The starting design is a 75-residue minibinder that rests its first, second and fourth helices against GatD, the glutamine-hydrolyzing subunit of bacterial lipid II isoglutaminyl synthase. Every structure and binding effect here is computed, not measured.

Target: MVGVRDSGAASSAEVLRIAHLFPGAMGLYGDQGNVLALRRRCEWRSIPVEVVEVQSGDDFAPADWDVVFLGGGADRDQEAVAAELAGMRAGALAEAVDDGLAMLAVCGGYQFLGQSYRTADGSLLDGLGVLPVRTENGPGRLVGPIEVEAASEYGGILVGFENHGGRTTILEGGEPLGVVLRGYGNNGEDRTEGCRLKNCFGTYLHGPVLPQNPGLADALIRAALERREGSATVELAPLDDRLELDARTVAANQDSRKKSLLGRLGLDF

Starting design: MKEKVEELIDLVKMLVIDPVYGSAGAALALLVKLPPEDYTKGDLKEIVDFLEKWSKKYKSEDIKIALKKFKELVK

In silico complex, binder last:
């Protein structure tokens, strides 16, 4: 049996299982890049991994997964997903998160994990009760590049793009994912972005978030391996992230008034 | 660097999925800047196939520009 202390590989006996929830309905903003990033970062370390799409009507037992991902969708699709998740053992998801399940939820998915959220037509709906947040409507949309100072164990400075009408407030017991350096974050007022509870992360960062923020991707993988092994510490083999950092640097110079970065940089033949 | 081409293609695939927010453009800029001799014919085909697929799903000038370049390299 290969031990968890191998810096170059995890145990070859067990496959790390990633659930991608409702990729059709909750995939509006390219969320498949997040699960691909998780998969590749495992594969580059020789960590056996699989991504399984969980669709409407599939059984979902949260405790059976190592990482769970939930993206955002259009408002109407989000309502259908919310009804199905309420029927799919929302309590079991909260219990798994309390037990250390690694999870990432983006935008509409983040709102669903909260205690309550307001729909576009003004109705207030119960969330899944997983994260200590609530979401209200605000005037207009918060749109643009965003930079967030997060803890070093999550990669430090996180980057992305936000586009949301909801304004999220962190409730008692919750911690922000980080502090907004540029952009709006949860509500544009208190300079918080996202929410973390144990190994569950909610965020408004798109782009998609994980390919641009490899430290956060690795935090999720590390959490999953630590939970599976019952170990206090798992060391991941270091990866060369120069390409990811170079891409972030190019993206940070984006002029939102232009539709083409390649054209702006003179790469439009 | 030739050994980096496959990792860069992977990064493009991760980021091109969201072309509206500019992250795809950044990865495509890195890819477009590599000299043509760094690509195998297999790399070029993989890039063109991927960009054609996503150009049908998203309206993006960066995808259009990159696709034009790589189609010319394939001939």
């Amino acid at each position: 049996m290969v031990g968890v202390r191998d810096s170059g590989a995890a145990s070859s006996a067990e496959v790390l299982r990633i659930a991608h929830l409702f990729p059709g309905a909750m995939g509006l903003y390219g969320d498949q890049g997040n699960v691909l990033a998780l998969r590749r970062r495992c594969e580059w370390r020789s960590i056996p991994v699989e991504v399984v799409e969980v669709q409407s009507g599939d059984d979902f037992a949260p405790a059976d997964w190592d990482v769970v991902f939930l993206g955002g969708g259009a408002d109407r699709d989000q309502e259908a997903v919310a009804a199905e998740l309420a029927g799919m053992r929302a309590g079991a998801l909260a219990e798994a998160v309390d037990d250390g399940l690694a999870m990432l939820a983006v935008c509409g998915g983040y709102q669903f994990l909260g205690q309550s959220y307001r729909t576009a037509d003004g109705s207030l709906l119960d969330g899944l009760g997983v994260l200590p947040v609530r979401t209200e409507n605000g005037p207009g949309r918060l749109v643009g590049p965003i930079e967030v100072e997060a803890a070093s164990e999550y990669g430090g400075i996180l980057v992305g793009f936000e586009n949301h009408g909801g304004r999220t407030t962190i409730l008692e017991g919750g911690e922000p994912l980080g502090v907004v350096l540029r952009g709006y974050g949860n509500n544009g007022e208190d300079r918080t972005e996202g929410c973390r509870l144990k190994n569950c992360f909610g965020t408004y960062l798109h782009g998609p978030v994980l390919p641009q923020n490899p430290g956060l991707a690795d935090a999720l993988i590390r959490a999953a391996l630590e939970r599976r092994e019952g170990s206090a510490t798992v060391e991941l083999a270091p990866l060369d992230d120069r390409l990811e950092l170079d891409a972030r640097t190019v993206a940070a110079n984006q002029d939102s008034r232009k539709k083409s970065l390649l054209g702006r940089l003179g790469l439009d033949f | 660097m030739k050994e980096k081409v496959e990792e860069l293609i992977d990064l493009v695939k991760m980021l091109v999925i969201d072309p509206v927010y500019g992250s795809a453009g950044a990865a495509l800029a890195l890819l477009v800047k590599l000299p043509p001799e760094d690509y195998t014919k297999g790399d070029l085909k993989e890039i063109v196939d991927f960009l054609e697929k996503w150009s049908k799903k998203y309206k993006s000038e960066d995808i259009k520009i990159a696709l034009k370049k790589f189609k010319e390299l394939v001939k």

Helix 1 lies across the target's L36, R40, W44, P211 and L243. Helix 2 meets its A247 and V250, and helix 4 follows its tail from S260 to F269. Substitutions are always in the binder, and each design is compared with the baseline, the best so far.

## Design 1

E7 grazes the target's L243, I17 touches its G30, and S60 has no steady contact. Do E7K, I17L and S60D leave GatD bound more firmly?

Prediction: Yes, more firmly. All three enter the baseline.

K7 lies against the target's W44 and L243, hydrogen-bonds to the D240 backbone and forms a salt bridge with E244. L17 reaches the target's Q32 and G33, while D60 stays clear. Placing a positive charge by an acidic patch plausibly helps, though no substitution is tested alone.

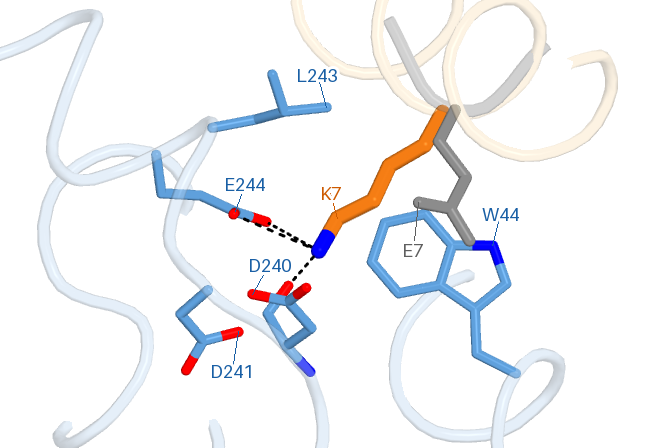
E7K beside the target's W44, D240 and E244, with the old side chain gray, the new one orange and target residues blue. Only one of the repeated predictions is pictured each time, with dashes for its possible hydrogen bonds; some don't hold up in repeat predictions, and the text doesn't count them.

## Design 2

M14 nestles among the target's L36, A37, R40, W44 and P211. L17 meets its Q32 and G33, and L30 its D246 and A247. Does a design with M14Q, L17K and L30H outperform the baseline?

Prediction: No, it underperforms badly.

The binder cannot be placed reliably, so its contacts are unknown. Swapping greasy side chains for polar ones may sacrifice hydrophobic packing.

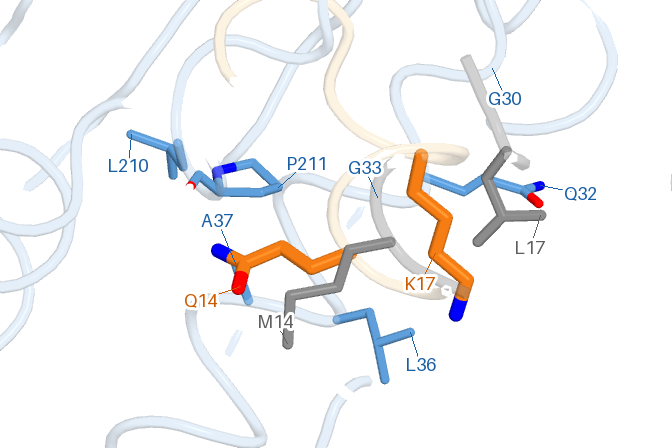
M14Q and L17K, overlaid on the earlier pose, near the target's Q32, L36 and P211.

## Design 3

K7 pairs with the target's E244, and M14 sits by its L36 and P211. Does binding get worse or better with K7E and M14K?

Prediction: Much worse, most likely.

No dependable pose emerges. The lost salt bridge could be responsible, as could a charge in methionine's largely nonpolar pocket.

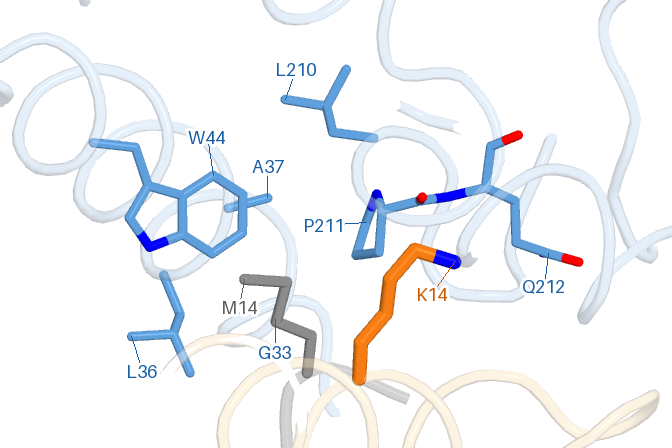
M14K, overlaid on the earlier pose, near the target's L36, W44 and P211.

## Design 4

L17 contacts the target's Q32 and G33, G22 skims its Q254, and A29 brushes its tail leucines. Do L17K, G22K and A29S give a firmer hold?

Prediction: No, about as firm. The baseline stays.

K17 keeps a backbone hydrogen bond to the target's G30, while K22 and S29 make only glancing contacts. Lysine seems tolerable at 17, which points to M14Q or L30H as the trouble in design 2.

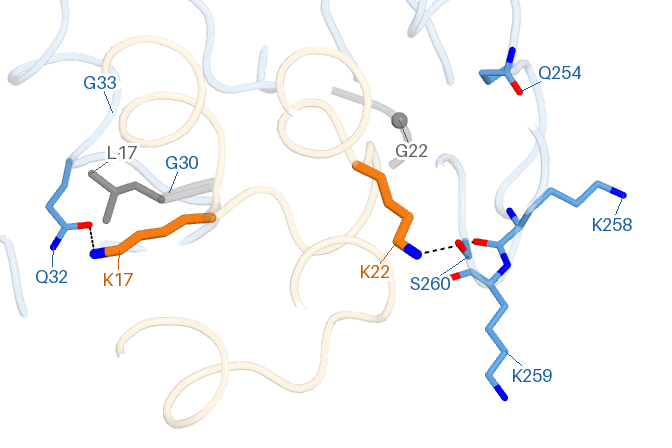
L17K and G22K with the target's G30, Q32, K258 and K259.

## Design 5

L15 touches the target's P211, and L17 its Q32 and G33. Does a design with L15Y and L17N outperform the baseline?

Prediction: Yes, by a wide margin. Both carry forward.

Y15 spreads across the target's P208, P211, Q212 and A247, while N17 retains only Q32. Aromatic rings sit well against proline, so tyrosine's broader footprint is the likelier explanation.

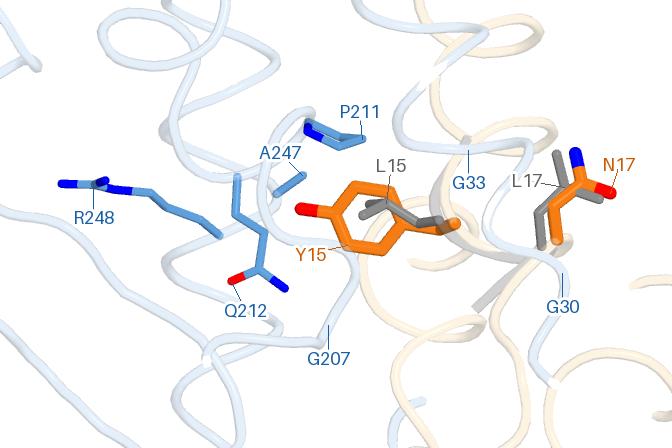
L15Y and L17N with the target's G33, P211, Q212 and A247.

## Design 6

G22 skims the target's Q254, and K69 leans on its F269. Is binding worse or better with G22S and K69V?

Prediction: Worse, most likely.

S22 adds only a faint contact with the target's G207. V69 loses F269, and the binder's K33 loses the target's L267. The loop may prefer glycine's flexibility, or the hold on the tail may loosen.

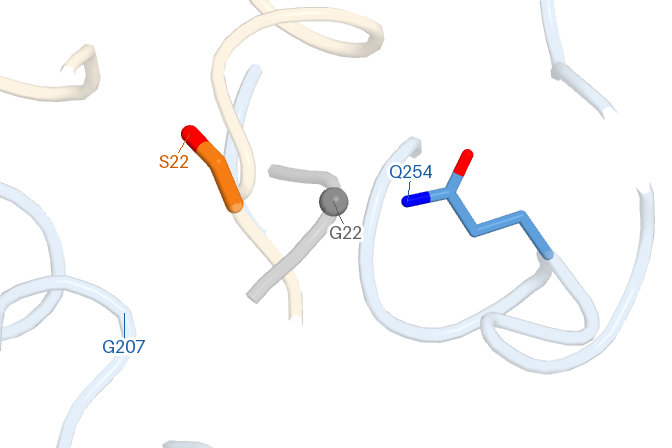
G22S beside the target's G207 and Q254.

## Design 7

K7 forms a salt bridge with the target's E244, D10 forms one with its R40, and P19 grazes its Y29. Do K7E, D10E and P19Y tighten the hold?

Prediction: No, it becomes far weaker.

The model finds no trustworthy placement. As in design 3, glutamate at 7 would face an acidic patch. But the starting design docks with E7, so the longer acid at 10 or the lost loop proline may also matter.

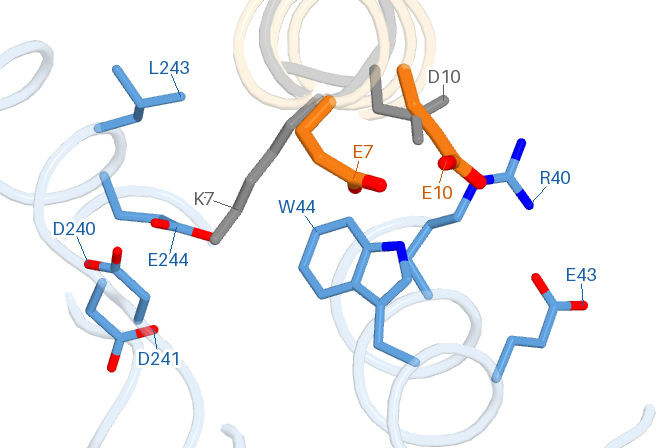
K7E and D10E, overlaid on the earlier pose, near the target's R40, D240 and E244.

## Design 8

L30 rests on the target's D246 and A247, and K69 on its F269. Does a design with L30I and K69D beat the baseline?

Prediction: No, it falls far short.

The pose shifts. I30 trades the target's D246 for V250, D69 has no steady partner, and the binder's E61 and D62 lose their packing against the target's S260. Isoleucine branches nearer the backbone than leucine and may fit poorly, though D69 could share the blame.

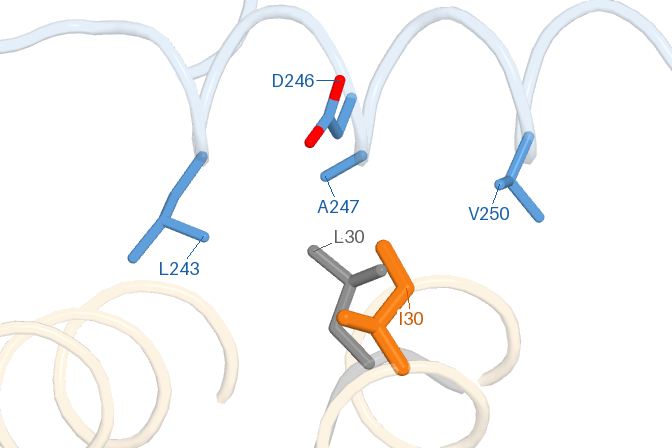
L30I with the target's D246, A247 and V250.

## Design 9

M14 is surrounded by the target's G33, L36, A37, R40 and P211, and L28 touches its L262. Does binding worsen or improve with M14Y and L28A?

Prediction: It most likely worsens sharply.

The docking becomes uncertain. A rigid ring may not fit where flexible methionine does, and alanine may leave a gap by the tail.

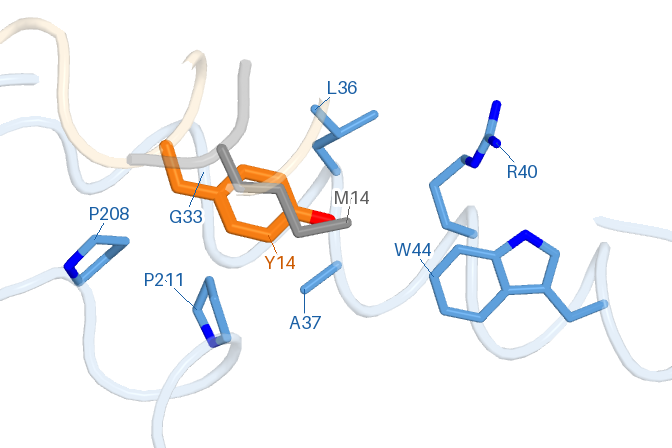
M14Y among the target's L36, A37, R40 and P211.

## Design 10

L11 contacts the target's L243 and E244, L30 its D246 and A247, and K69 its F269. Is GatD held more firmly with L11R, L30V and K69V?

Prediction: No, much less firmly.

R11 takes over the bonds to the target's D240 and E244, and K7 loses them. The two positive side chains seem to compete for one site, so the new salt bridge merely replaces an old one. Both valines keep their predecessors' partners, though perhaps less snugly.

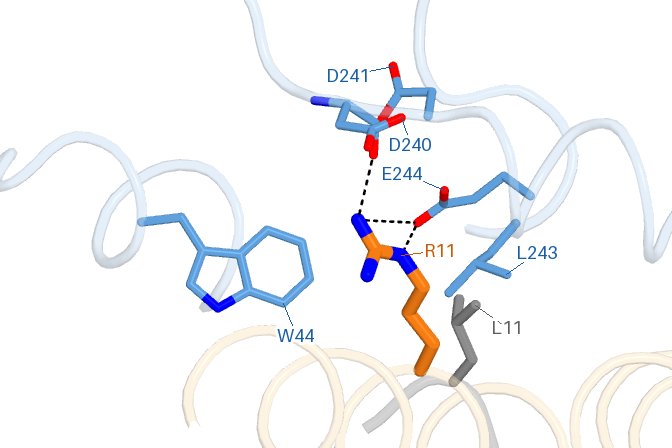
L11R beside the target's W44, D240 and E244.

## Design 11

K13 brushes the target's L36, and N17 touches its Q32. Does a design with K13R and N17L outperform the baseline?

Prediction: No, they perform about alike. Neither is kept.

Both new side chains have the same neighbors as before, consistent with forgiving positions. A similar showing with leucine back at 17 also supports Y15 as the source of design 5's gain.

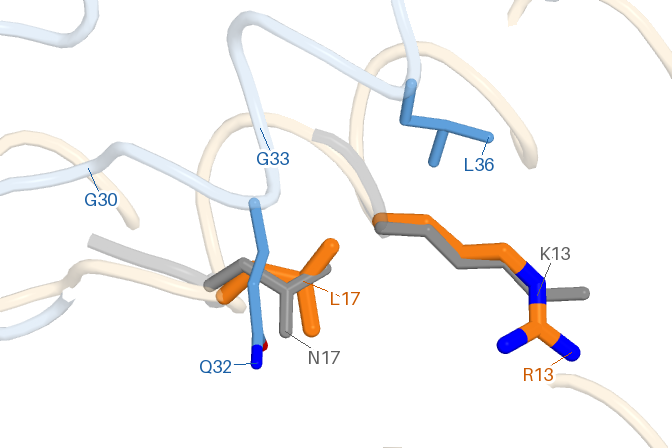
N17L and K13R with the target's Q32, G33 and L36.

## Design 12

N17 meets the target's Q32, and K69 its F269. Does binding get worse or better with N17L and K69Y?

Prediction: Better, most likely. Both join the baseline.

L17 now reaches the target's G33 as well as Q32, while Y69 has no steady contact. Since N17L brings no gain alongside K13R, tyrosine may contribute, but the contacts do not show how.

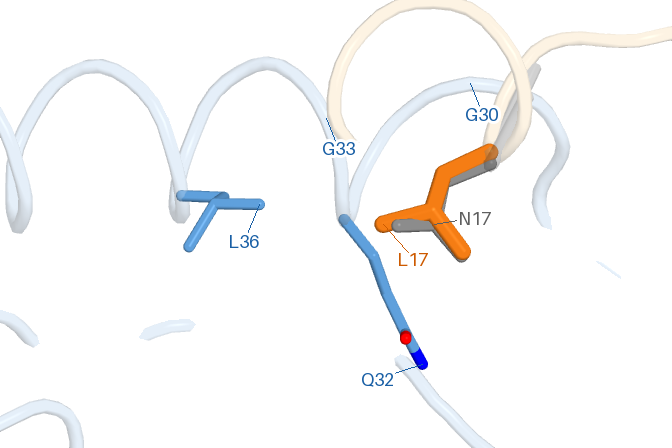
N17L beside the target's Q32 and G33.

## Design 13

L30 lies against the target's D246 and A247, while Y69 has no lasting partner. Do L30P and Y69K strengthen the hold?

Prediction: No, they weaken it greatly.

P30 keeps only the target's D246, and K69 makes no steady contact. The binder's G22 and S23 lose hydrogen bonds to the target's Q254 and G207. Proline disrupts helices, so it probably distorts helix 2 and the preceding loop.

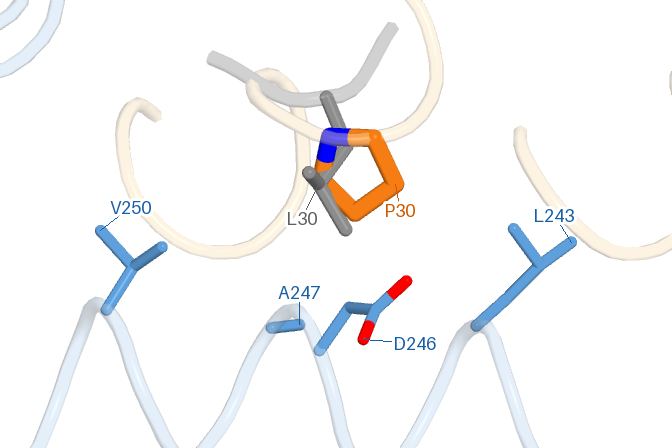
L30P with the target's D246 and A247.

## Design 14

L17 touches the target's Q32 and G33. D62 hydrogen-bonds to the backbone of its L261 and L262, and I65 rests on its L262 and D268. Does a design with L17H, D62Y and I65N beat the baseline?

Prediction: No, it does far worse.

H17 keeps leucine's partners and adds the target's G30, but Y62 and N65 make only fleeting contacts. Losing both aspartate's hydrogen bonds and isoleucine's nonpolar surface probably releases the tail.

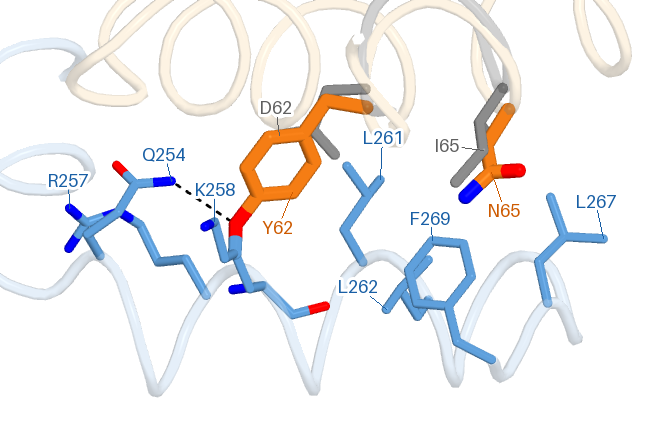
D62Y and I65N near the target's L261, L262 and F269.

## What GatD wants

The best overall is design 12, predicted to bind far better than the start. It carries E7K, L15Y, I17L, S60D and K69Y.

Final design: MKEKVEKLIDLVKMYVLDPVYGSAGAALALLVKLPPEDYTKGDLKEIVDFLEKWSKKYKDEDIKIALKYFKELVK

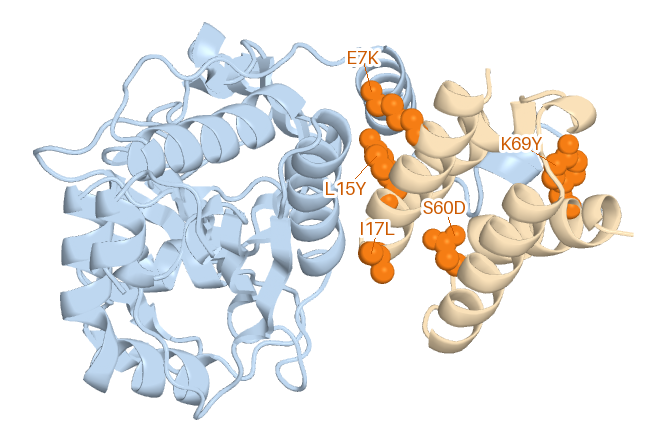
The final complex, with the target pale blue, the binder pale orange and side chains that differ from the start as orange spheres.

Because substitutions come in groups, each preference is an inference. On helix 1, the predictions favor lysine at 7 facing the target's D240 and E244, flexible, nonpolar methionine at 14, and tyrosine at 15 across the target's P208 and P211. The best design also keeps L11, and D10 paired with the target's R40.

Elsewhere, the predictions favor leucine at 30 against the target's A247, with aspartate at 62 and a hydrophobic side chain at 65 holding the tail. Binder positions 13 and 17 look more forgiving, and the roles of D60 and Y69 remain unexplained.

They disfavor an acid at 7, a competing positive charge at 11, polar or bulky replacements at 14, and histidine, proline or a beta-branched side chain at 30.